Scientist: The target is an FHA domain-containing protein from a Gammaproteobacteria bacterium: MAKLILTHDGVNLRDYPLDKDRVSLGRKPENEIQLDDAAVSSTHVVFDRVESSYLEDHYDYYIEDMNSTNGTMVNAIGVDRQLLKHGDVVQVGKHKFLFDSGTGELAETAIYLPDND

The starting binder is this nanobody: EVQLVESGGGLVRAGGSLRLSCAASLRTSGLRIYAMGWFRQDPGKEREFVAAIFWSDGGASYPDSVKGRFTISKDNARNAVYLQMNNLKPEDTAVYYCAVFAQNIATSDIYIYWGQGTQVTVSS

This is the structural model for those sequences.
Amino acid sequence: MAKLILTHDGVNLRDYPLDKDRVSLGRKPENEIQLDDAAVSSTHVVFDRVESSYLEDHYDYYIEDMNSTNGTMVNAIGVDRQLLKHGDVVQVGKHKFLFDSGTGELAETAIYLPDND
Amino acid sequence: EVQLVESGGGLVRAGGSLRLSCAASLRTSGLRIYAMGWFRQDPGKEREFVAAIFWSDGGASYPDSVKGRFTISKDNARNAVYLQMNNLKPEDTAVYYCAVFAQNIATSDIYIYWGQGTQVTVSS
Repeated sequence: MAKLILTHDGVNLRDYPLDKDRVSLGRKPENEIQLDDAAVSSTHVVFDRVESSYLEDHYDYYIEDMNSTNGTMVNAIGVDRQLLKHGDVVQVGKHKFLFDSGTGELAETAIYLPDND
Repeated sequence: EVQLVESGGGLVRAGGSLRLSCAASLRTSGLRIYAMGWFRQDPGKEREFVAAIFWSDGGASYPDSVKGRFTISKDNARNAVYLQMNNLKPEDTAVYYCAVFAQNIATSDIYIYWGQGTQVTVSS
């Protein structure tokens, strides 16, 4: 099961499962992931899981910025909509998350990803 | 200014229990508690995460090494956390540090402040 891992200064503090076809993240309580962060928009990003075109019963996970005021970063690069890869670092406001696809080891390195795209 | 006052350490036999306490004083009006927790460190080793509790929803997090034995709780009115440590083992011997993750309300920046540490010694 894929998840986001809230991190701060190298400390993994909390897991957020991506267990729905769409998981929203933002400042308002209506989001599945609510962040108490003034730099975060009401609905800042969504995470879409889509059945993989390569493997039956596997999901691809996309992050999409919902026209947020301050933008969304993946590996320190601003994004609009992007396929997430195991070990990607997502930043929304002052919050950083490690994407765990559930199929890899984070300790193996975040830079090794299968070349499926 | 952030100050942390820790207590509750000491010497206990294996299988015993201890309760650690930590209270945070946030003198700067622009900071609030985001989370508080406990870390531990043996001499010559890196500091190890033990437990954290989030102020917003009371969610607690533990590594596998202490799950089922340690319980973190909070007291919002006192800005305090408590670590109940049960079934202690010699490998739990360490200096235990309280930590507060304090958030600037205006900028949302998060800062970590550390206590001075309290020794826990578990004899076999």

How does it sit on the target?

Colleague: The structures and effects on binding are all computed predictions, not measurements. Numbering is sequential along each chain, without an antibody scheme.

The binder's Phe54, in CDR2, lies against target Leu6, Leu13 and Arg14. Its CDR3 residues Phe101, Ile110 and Ile112 gather around target His8, and framework Phe39 covers target Val11. Salt bridges join binder Arg32, Asp57 and Asp109 to target Asp36, Arg14 and Lys94, respectively. Each trial mutates the parent, meaning the best binder so far.

Scientist: What happens with lysine in place of Phe54 and tyrosine in place of Phe101?

Colleague: The pair is predicted to be deleterious, so the parent stays. Both phenylalanines rest on target Leu13, and added charge or polarity may suit that greasy patch poorly. The variant cannot be placed reliably, so its own contacts are unknown.

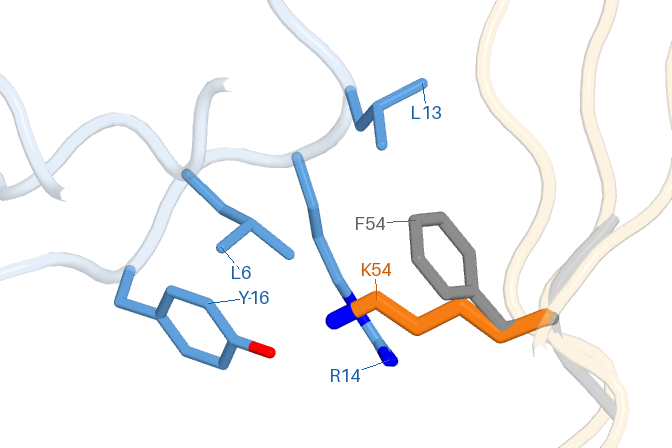
Lysine in place of Phe54, overlaid on the parent's pose near target Leu6, Leu13, Arg14 and Tyr16 (old side chain gray, new orange, target blue). Dashes in these pictures mark polar contacts in a single prediction; the text follows the consensus of the predictions, so the two can differ.

Scientist: And isoleucine in place of Ser56, threonine in place of Ala60 and methionine in place of Ile112?

Colleague: The modelled interface improves greatly, and all three carry forward. Ser56 has no lasting contact, whereas isoleucine settles against target Gln34, Leu35 and Asp36. Thr60 and Met112 make no steady contact, so that added CDR2 packing is the likeliest cause, though it is not isolated.

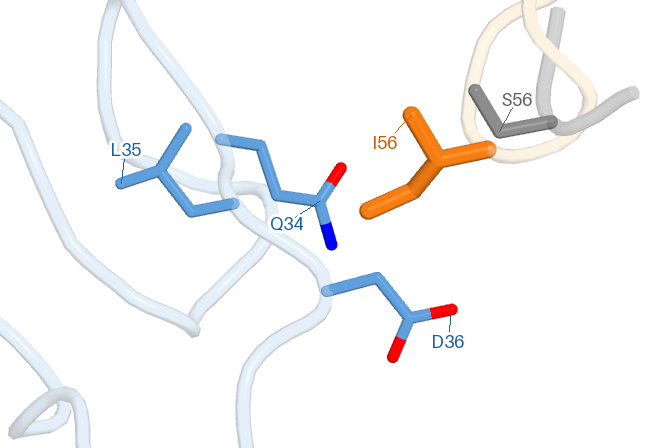
Isoleucine in place of Ser56, beside target Gln34, Leu35 and Asp36.

Scientist: What about histidine in place of Ile56, tryptophan in place of Asp57 and methionine in place of Ser61?

Colleague: That underperforms badly in silico, with no dependable pose. It replaces the Ile56 packing, the acid paired with target Arg14, and a serine hydrogen-bonded to the backbone of target Leu13. Any of these could matter.

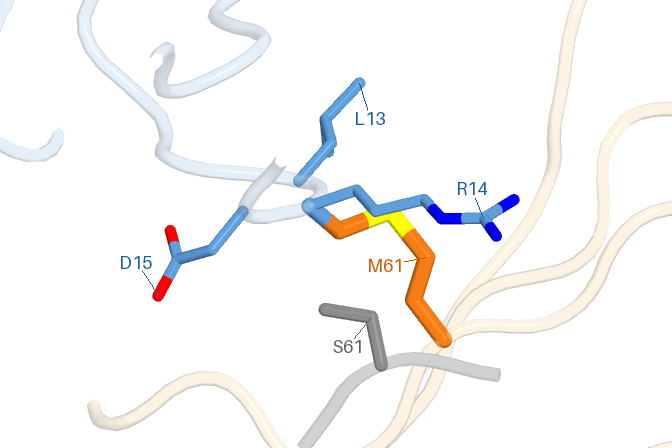
Methionine in place of Ser61, near target Leu13, Arg14 and Asp15.

Scientist: How do threonine in place of Arg32 and leucine in place of Phe101 fare?

Colleague: The variant is predicted to bind much more weakly. Short, neutral threonine loses the CDR1 salt bridge to target Asp36. Leucine still meets target His8 but no longer Leu13, suggesting that the broad ring spans them better.

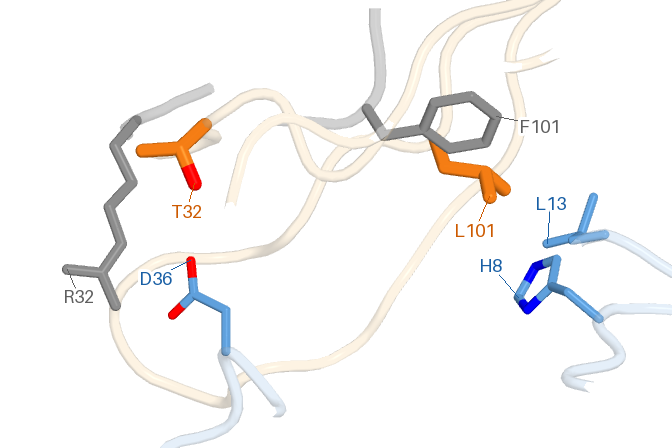
Leucine in place of Phe101 and threonine in place of Arg32, with target His8, Leu13 and Asp36.

Scientist: What of valine in place of Ile56 and methionine in place of Ile110?

Colleague: The modelled interface deteriorates sharply, and the binder shifts. Valine, a carbon smaller, loses target Leu35. Met110 moves to target His95, giving up the packing and backbone hydrogen bond with target His8. A side chain can apparently affect where its backbone sits.

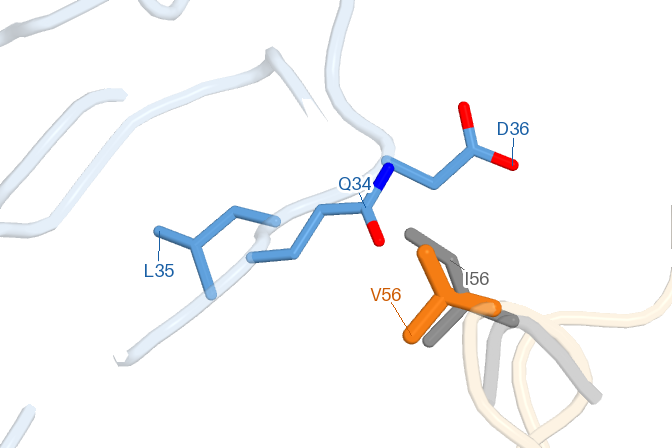
Valine in place of Ile56, beside target Gln34, Leu35 and Asp36.

Scientist: And glutamine in place of Arg32 with glutamate in place of Ser108?

Colleague: They are predicted to be strongly deleterious, and no clear pose emerges. Glutamine lacks the charge that pairs with target Asp36, while glutamate puts an acid where serine touches target Asp37. Both plausibly mismatch this acidic loop.

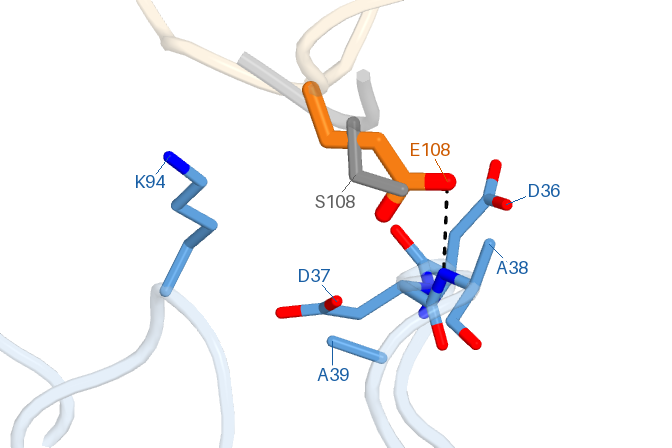
Glutamate in place of Ser108, near target Asp36, Asp37, Ala38 and Lys94.

Scientist: What comes of leucine in place of both Tyr34 and Ile110?

Colleague: This is predicted to bind more tightly and becomes the parent. Position 34 trades its hydrogen bond and packing with target His95 for contact with target Asp36. Leu110 keeps the backbone bond to target His8 while lying against target Lys94 and His95, and binder Met112 reaches target Leu13. The new packing may outweigh hydrogen bonds lost here and at binder Ser61 and Gln103.

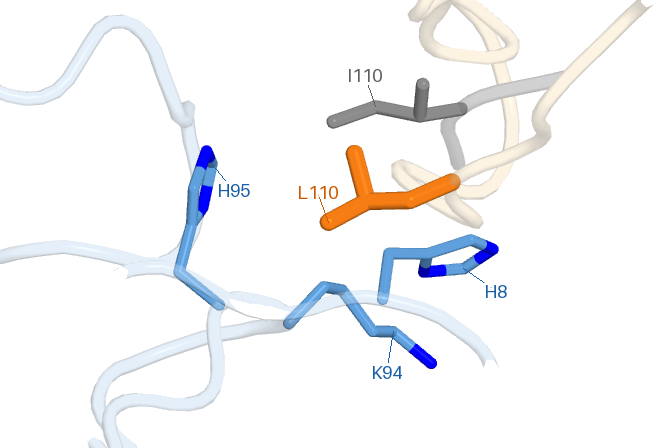
Leucine in place of Ile110, with target His8, Lys94 and His95.

Scientist: How about tryptophan in place of Phe54, tyrosine in place of Leu110 and glutamate in place of Tyr111?

Colleague: This trial underperforms by a wide margin in silico. Phe54 and Leu110 already lie against the target, so larger rings may not fit, while Tyr111 only grazes target His8. Without a trustworthy pose, crowding remains a guess.

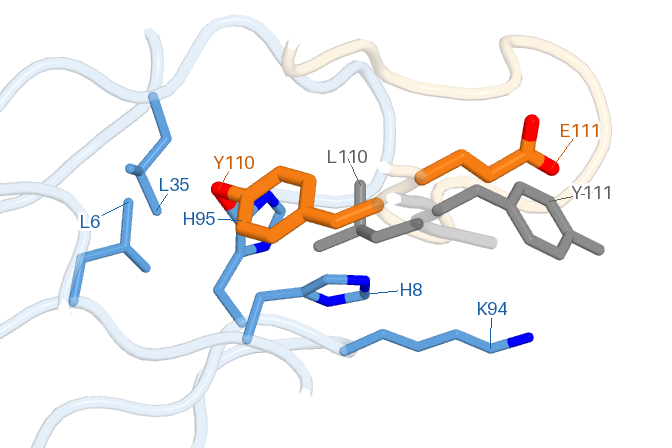
Tyrosine in place of Leu110 and glutamate in place of Tyr111, near target His8, Lys94 and His95.

Scientist: And glycine in place of Ile56, aspartate in place of Ser108 and phenylalanine in place of Met112?

Colleague: Predicted binding is far weaker. Glycine loses the packing against target Gln34 and Asp36, and Asp108 brings a like charge close to target Asp37. Phe112 spreads across target His8, Val11 and Leu13, but that evidently does not compensate.

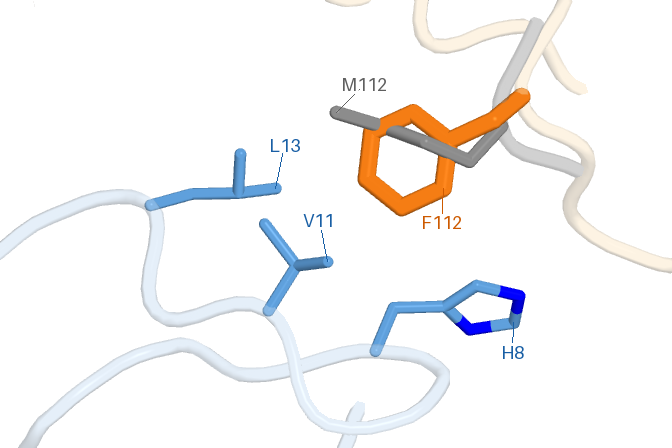
Phenylalanine in place of Met112, with target His8, Val11 and Leu13.

Scientist: What do valine in place of Gly59 and alanine in place of Phe101 do?

Colleague: The modelled interface deteriorates markedly. Valine gains packing against target Arg14, and alanine still touches target His8 and Leu13, though no longer His95. The binder shifts, and its Leu110 loses the backbone bond to target His8. Perhaps the ring props CDR3 in position.

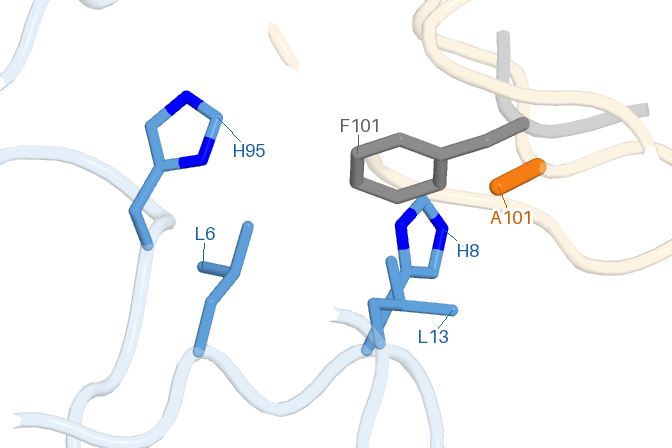
Alanine in place of Phe101, near target Leu6, His8, Leu13 and His95.

Scientist: What about lysine in place of Gly59 and leucine in place of Asp109?

Colleague: That is predicted to be highly deleterious, leaving the pose uncertain. Leucine cannot form the salt bridge to target Lys94, and lysine would add positive charge near target Arg14, so poorer charge matching is a reasonable reading.

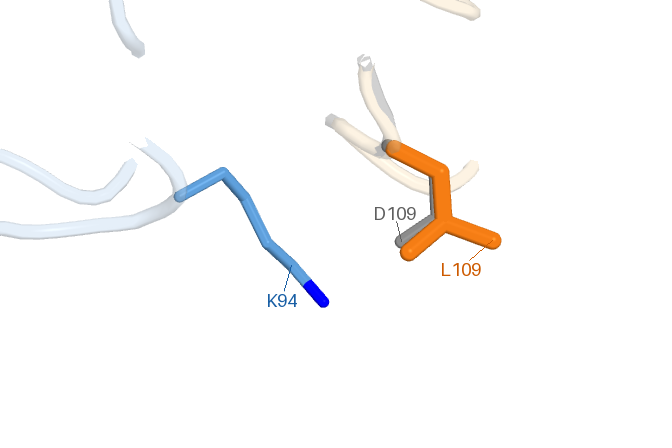
Leucine in place of Asp109, overlaid on the parent's pose beside target Lys94.

Scientist: And methionine in place of Leu110 with leucine in place of Tyr111?

Colleague: The variant underperforms the parent in silico. Met110 keeps leucine's contacts and adds packing against target His8, while position 111 still only brushes that histidine. The contacts do not explain this result.

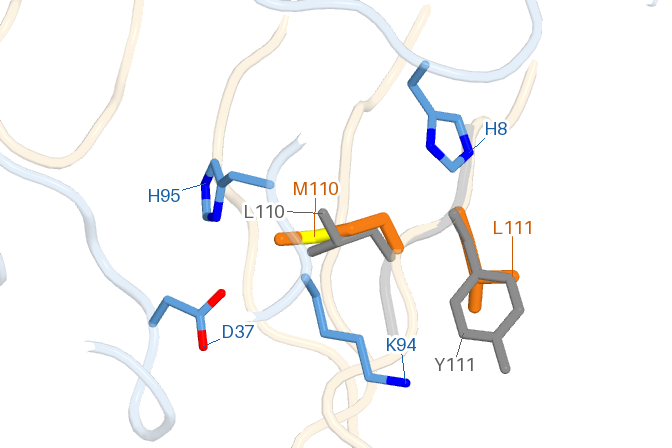
Methionine in place of Leu110 and leucine in place of Tyr111, near target His8, Lys94 and His95.

Scientist: How do leucine in place of Gln103, valine in place of Ala106 and aspartate in place of Tyr111 fare?

Colleague: Together they are predicted to be beneficial, and they join the parent. Leu103 rests against target Asp37, which glutamine hardly reaches. Binder Thr107 gains a backbone hydrogen bond to target Lys94 as binder Ser108 leaves that lysine. Val106 and Asp111 have little or no contact, so Leu103 may be seating the loop better, but no mutation is tested alone.

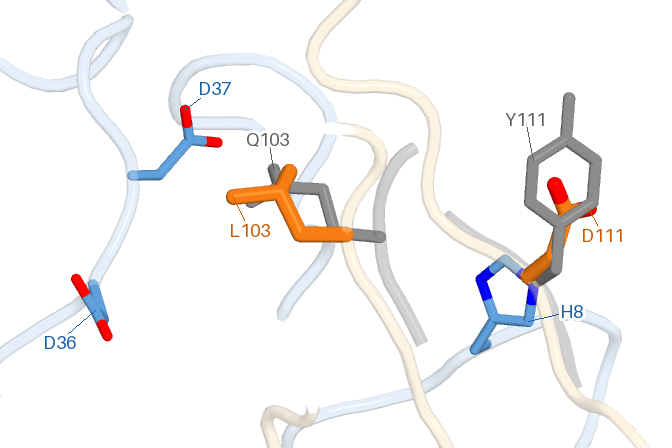
Leucine in place of Gln103 and aspartate in place of Tyr111, with target His8, Asp36 and Asp37.

Scientist: What happens with asparagine in place of Arg32, arginine in place of Leu34 and leucine in place of Asp111?

Colleague: Much weaker binding is predicted. Asn32 loses target Asp36, although Arg34 takes over the salt bridge and adds a hydrogen bond to its backbone. Position 111 stays marginal. The contacts give no clear explanation, though the arginine's location may matter.

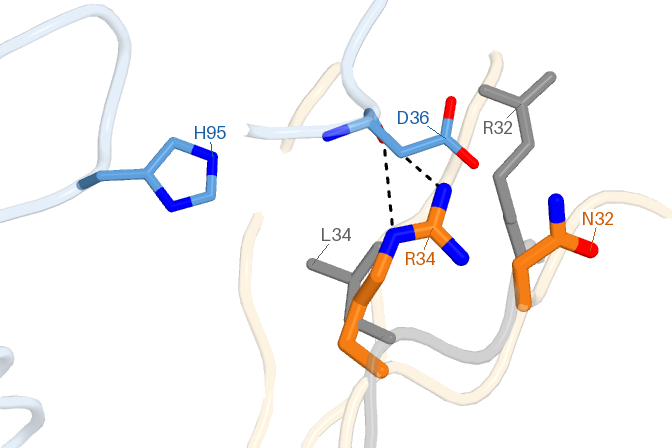
Arginine in place of Leu34 and asparagine in place of Arg32, near target Asp36 and His95.

Scientist: And valine in place of Leu103, glutamine in place of Asp109 and serine in place of Asp111?

Colleague: The modelled interface deteriorates. Valine seems too short to reach target Asp37. Target Lys94 loses both its salt bridge, which neutral glutamine cannot supply, and its bond to the backbone of binder Thr107.

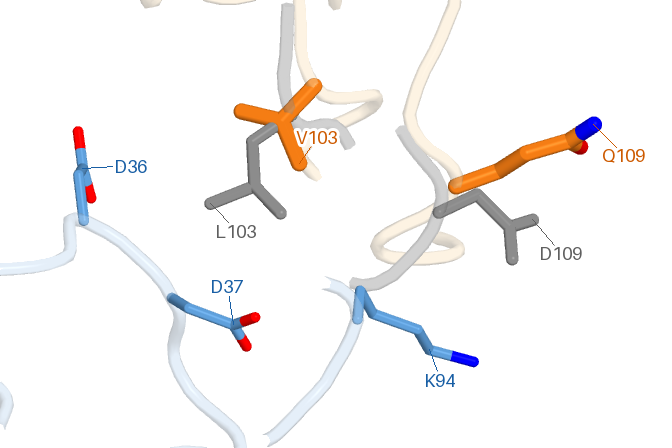
Valine in place of Leu103 and glutamine in place of Asp109, with target Asp36, Asp37 and Lys94.

Scientist: What of tyrosine in place of Asp57, glutamate in place of Asp109 and threonine in place of Asp111?

Colleague: This underperforms severely in silico and has no reliable placement. Tyrosine removes the charge paired with target Arg14. Glutamate retains the charge for target Lys94, though its extra length might alter the fit.

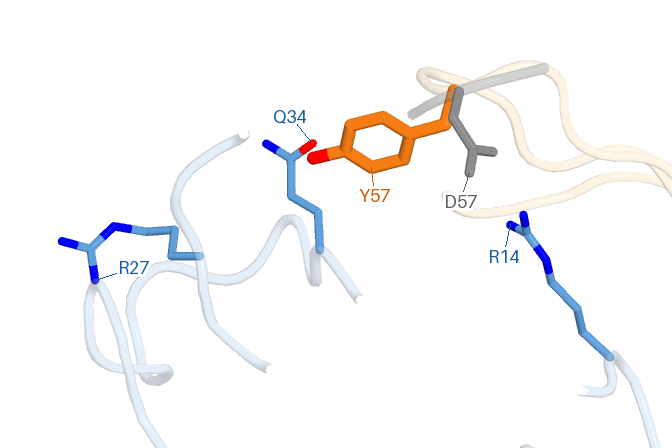
Tyrosine in place of Asp57, overlaid on the parent's pose near target Arg14, Arg27 and Gln34.

Scientist: Which design is best overall?

Colleague: It carries Leu34, Ile56, Thr60, Leu103, Val106, Leu110, Asp111 and Met112. It far outperforms the start in silico, with a confidently modelled interface: EVQLVESGGGLVRAGGSLRLSCAASLRTSGLRILAMGWFRQDPGKEREFVAAIFWIDGGTSYPDSVKGRFTISKDNARNAVYLQMNNLKPEDTAVYYCAVFALNIVTSDLDMYWGQGTQVTVSS

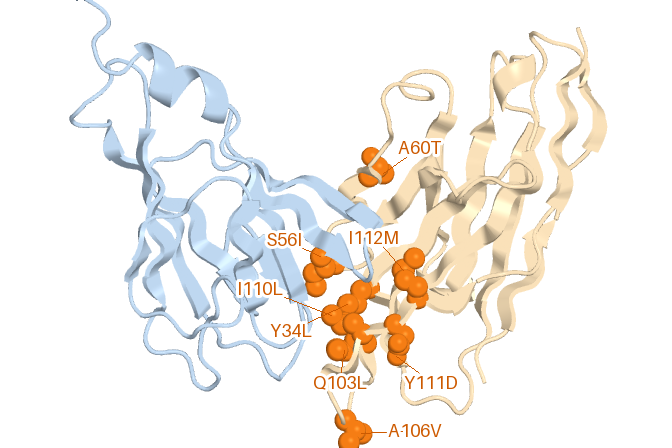
The whole final complex, with the target pale blue, the binder pale orange and side chains that differ from the start as orange spheres.

Scientist: So what does this target want from a binder?

Colleague: The predictions favor hydrophobic packing flanked by matched charges, though the mutations come in groups, so individual preferences are inferred. On the binder, that means phenylalanines at 54 and 101 over target Leu6, His8 and Leu13, with Arg32, Asp57 and Asp109 opposite target Asp36, Arg14 and Lys94.

They also favor aliphatic side chains with enough reach: Ile56 against target Gln34 and Asp36, Leu103 against target Asp37, and Leu110 against target Lys94 and His95, with its backbone bonded to target His8.

They disfavor removing the salt bridges, putting an acid at binder position 108, shrinking 56, 101 or 103, and placing methionine or tyrosine at 110.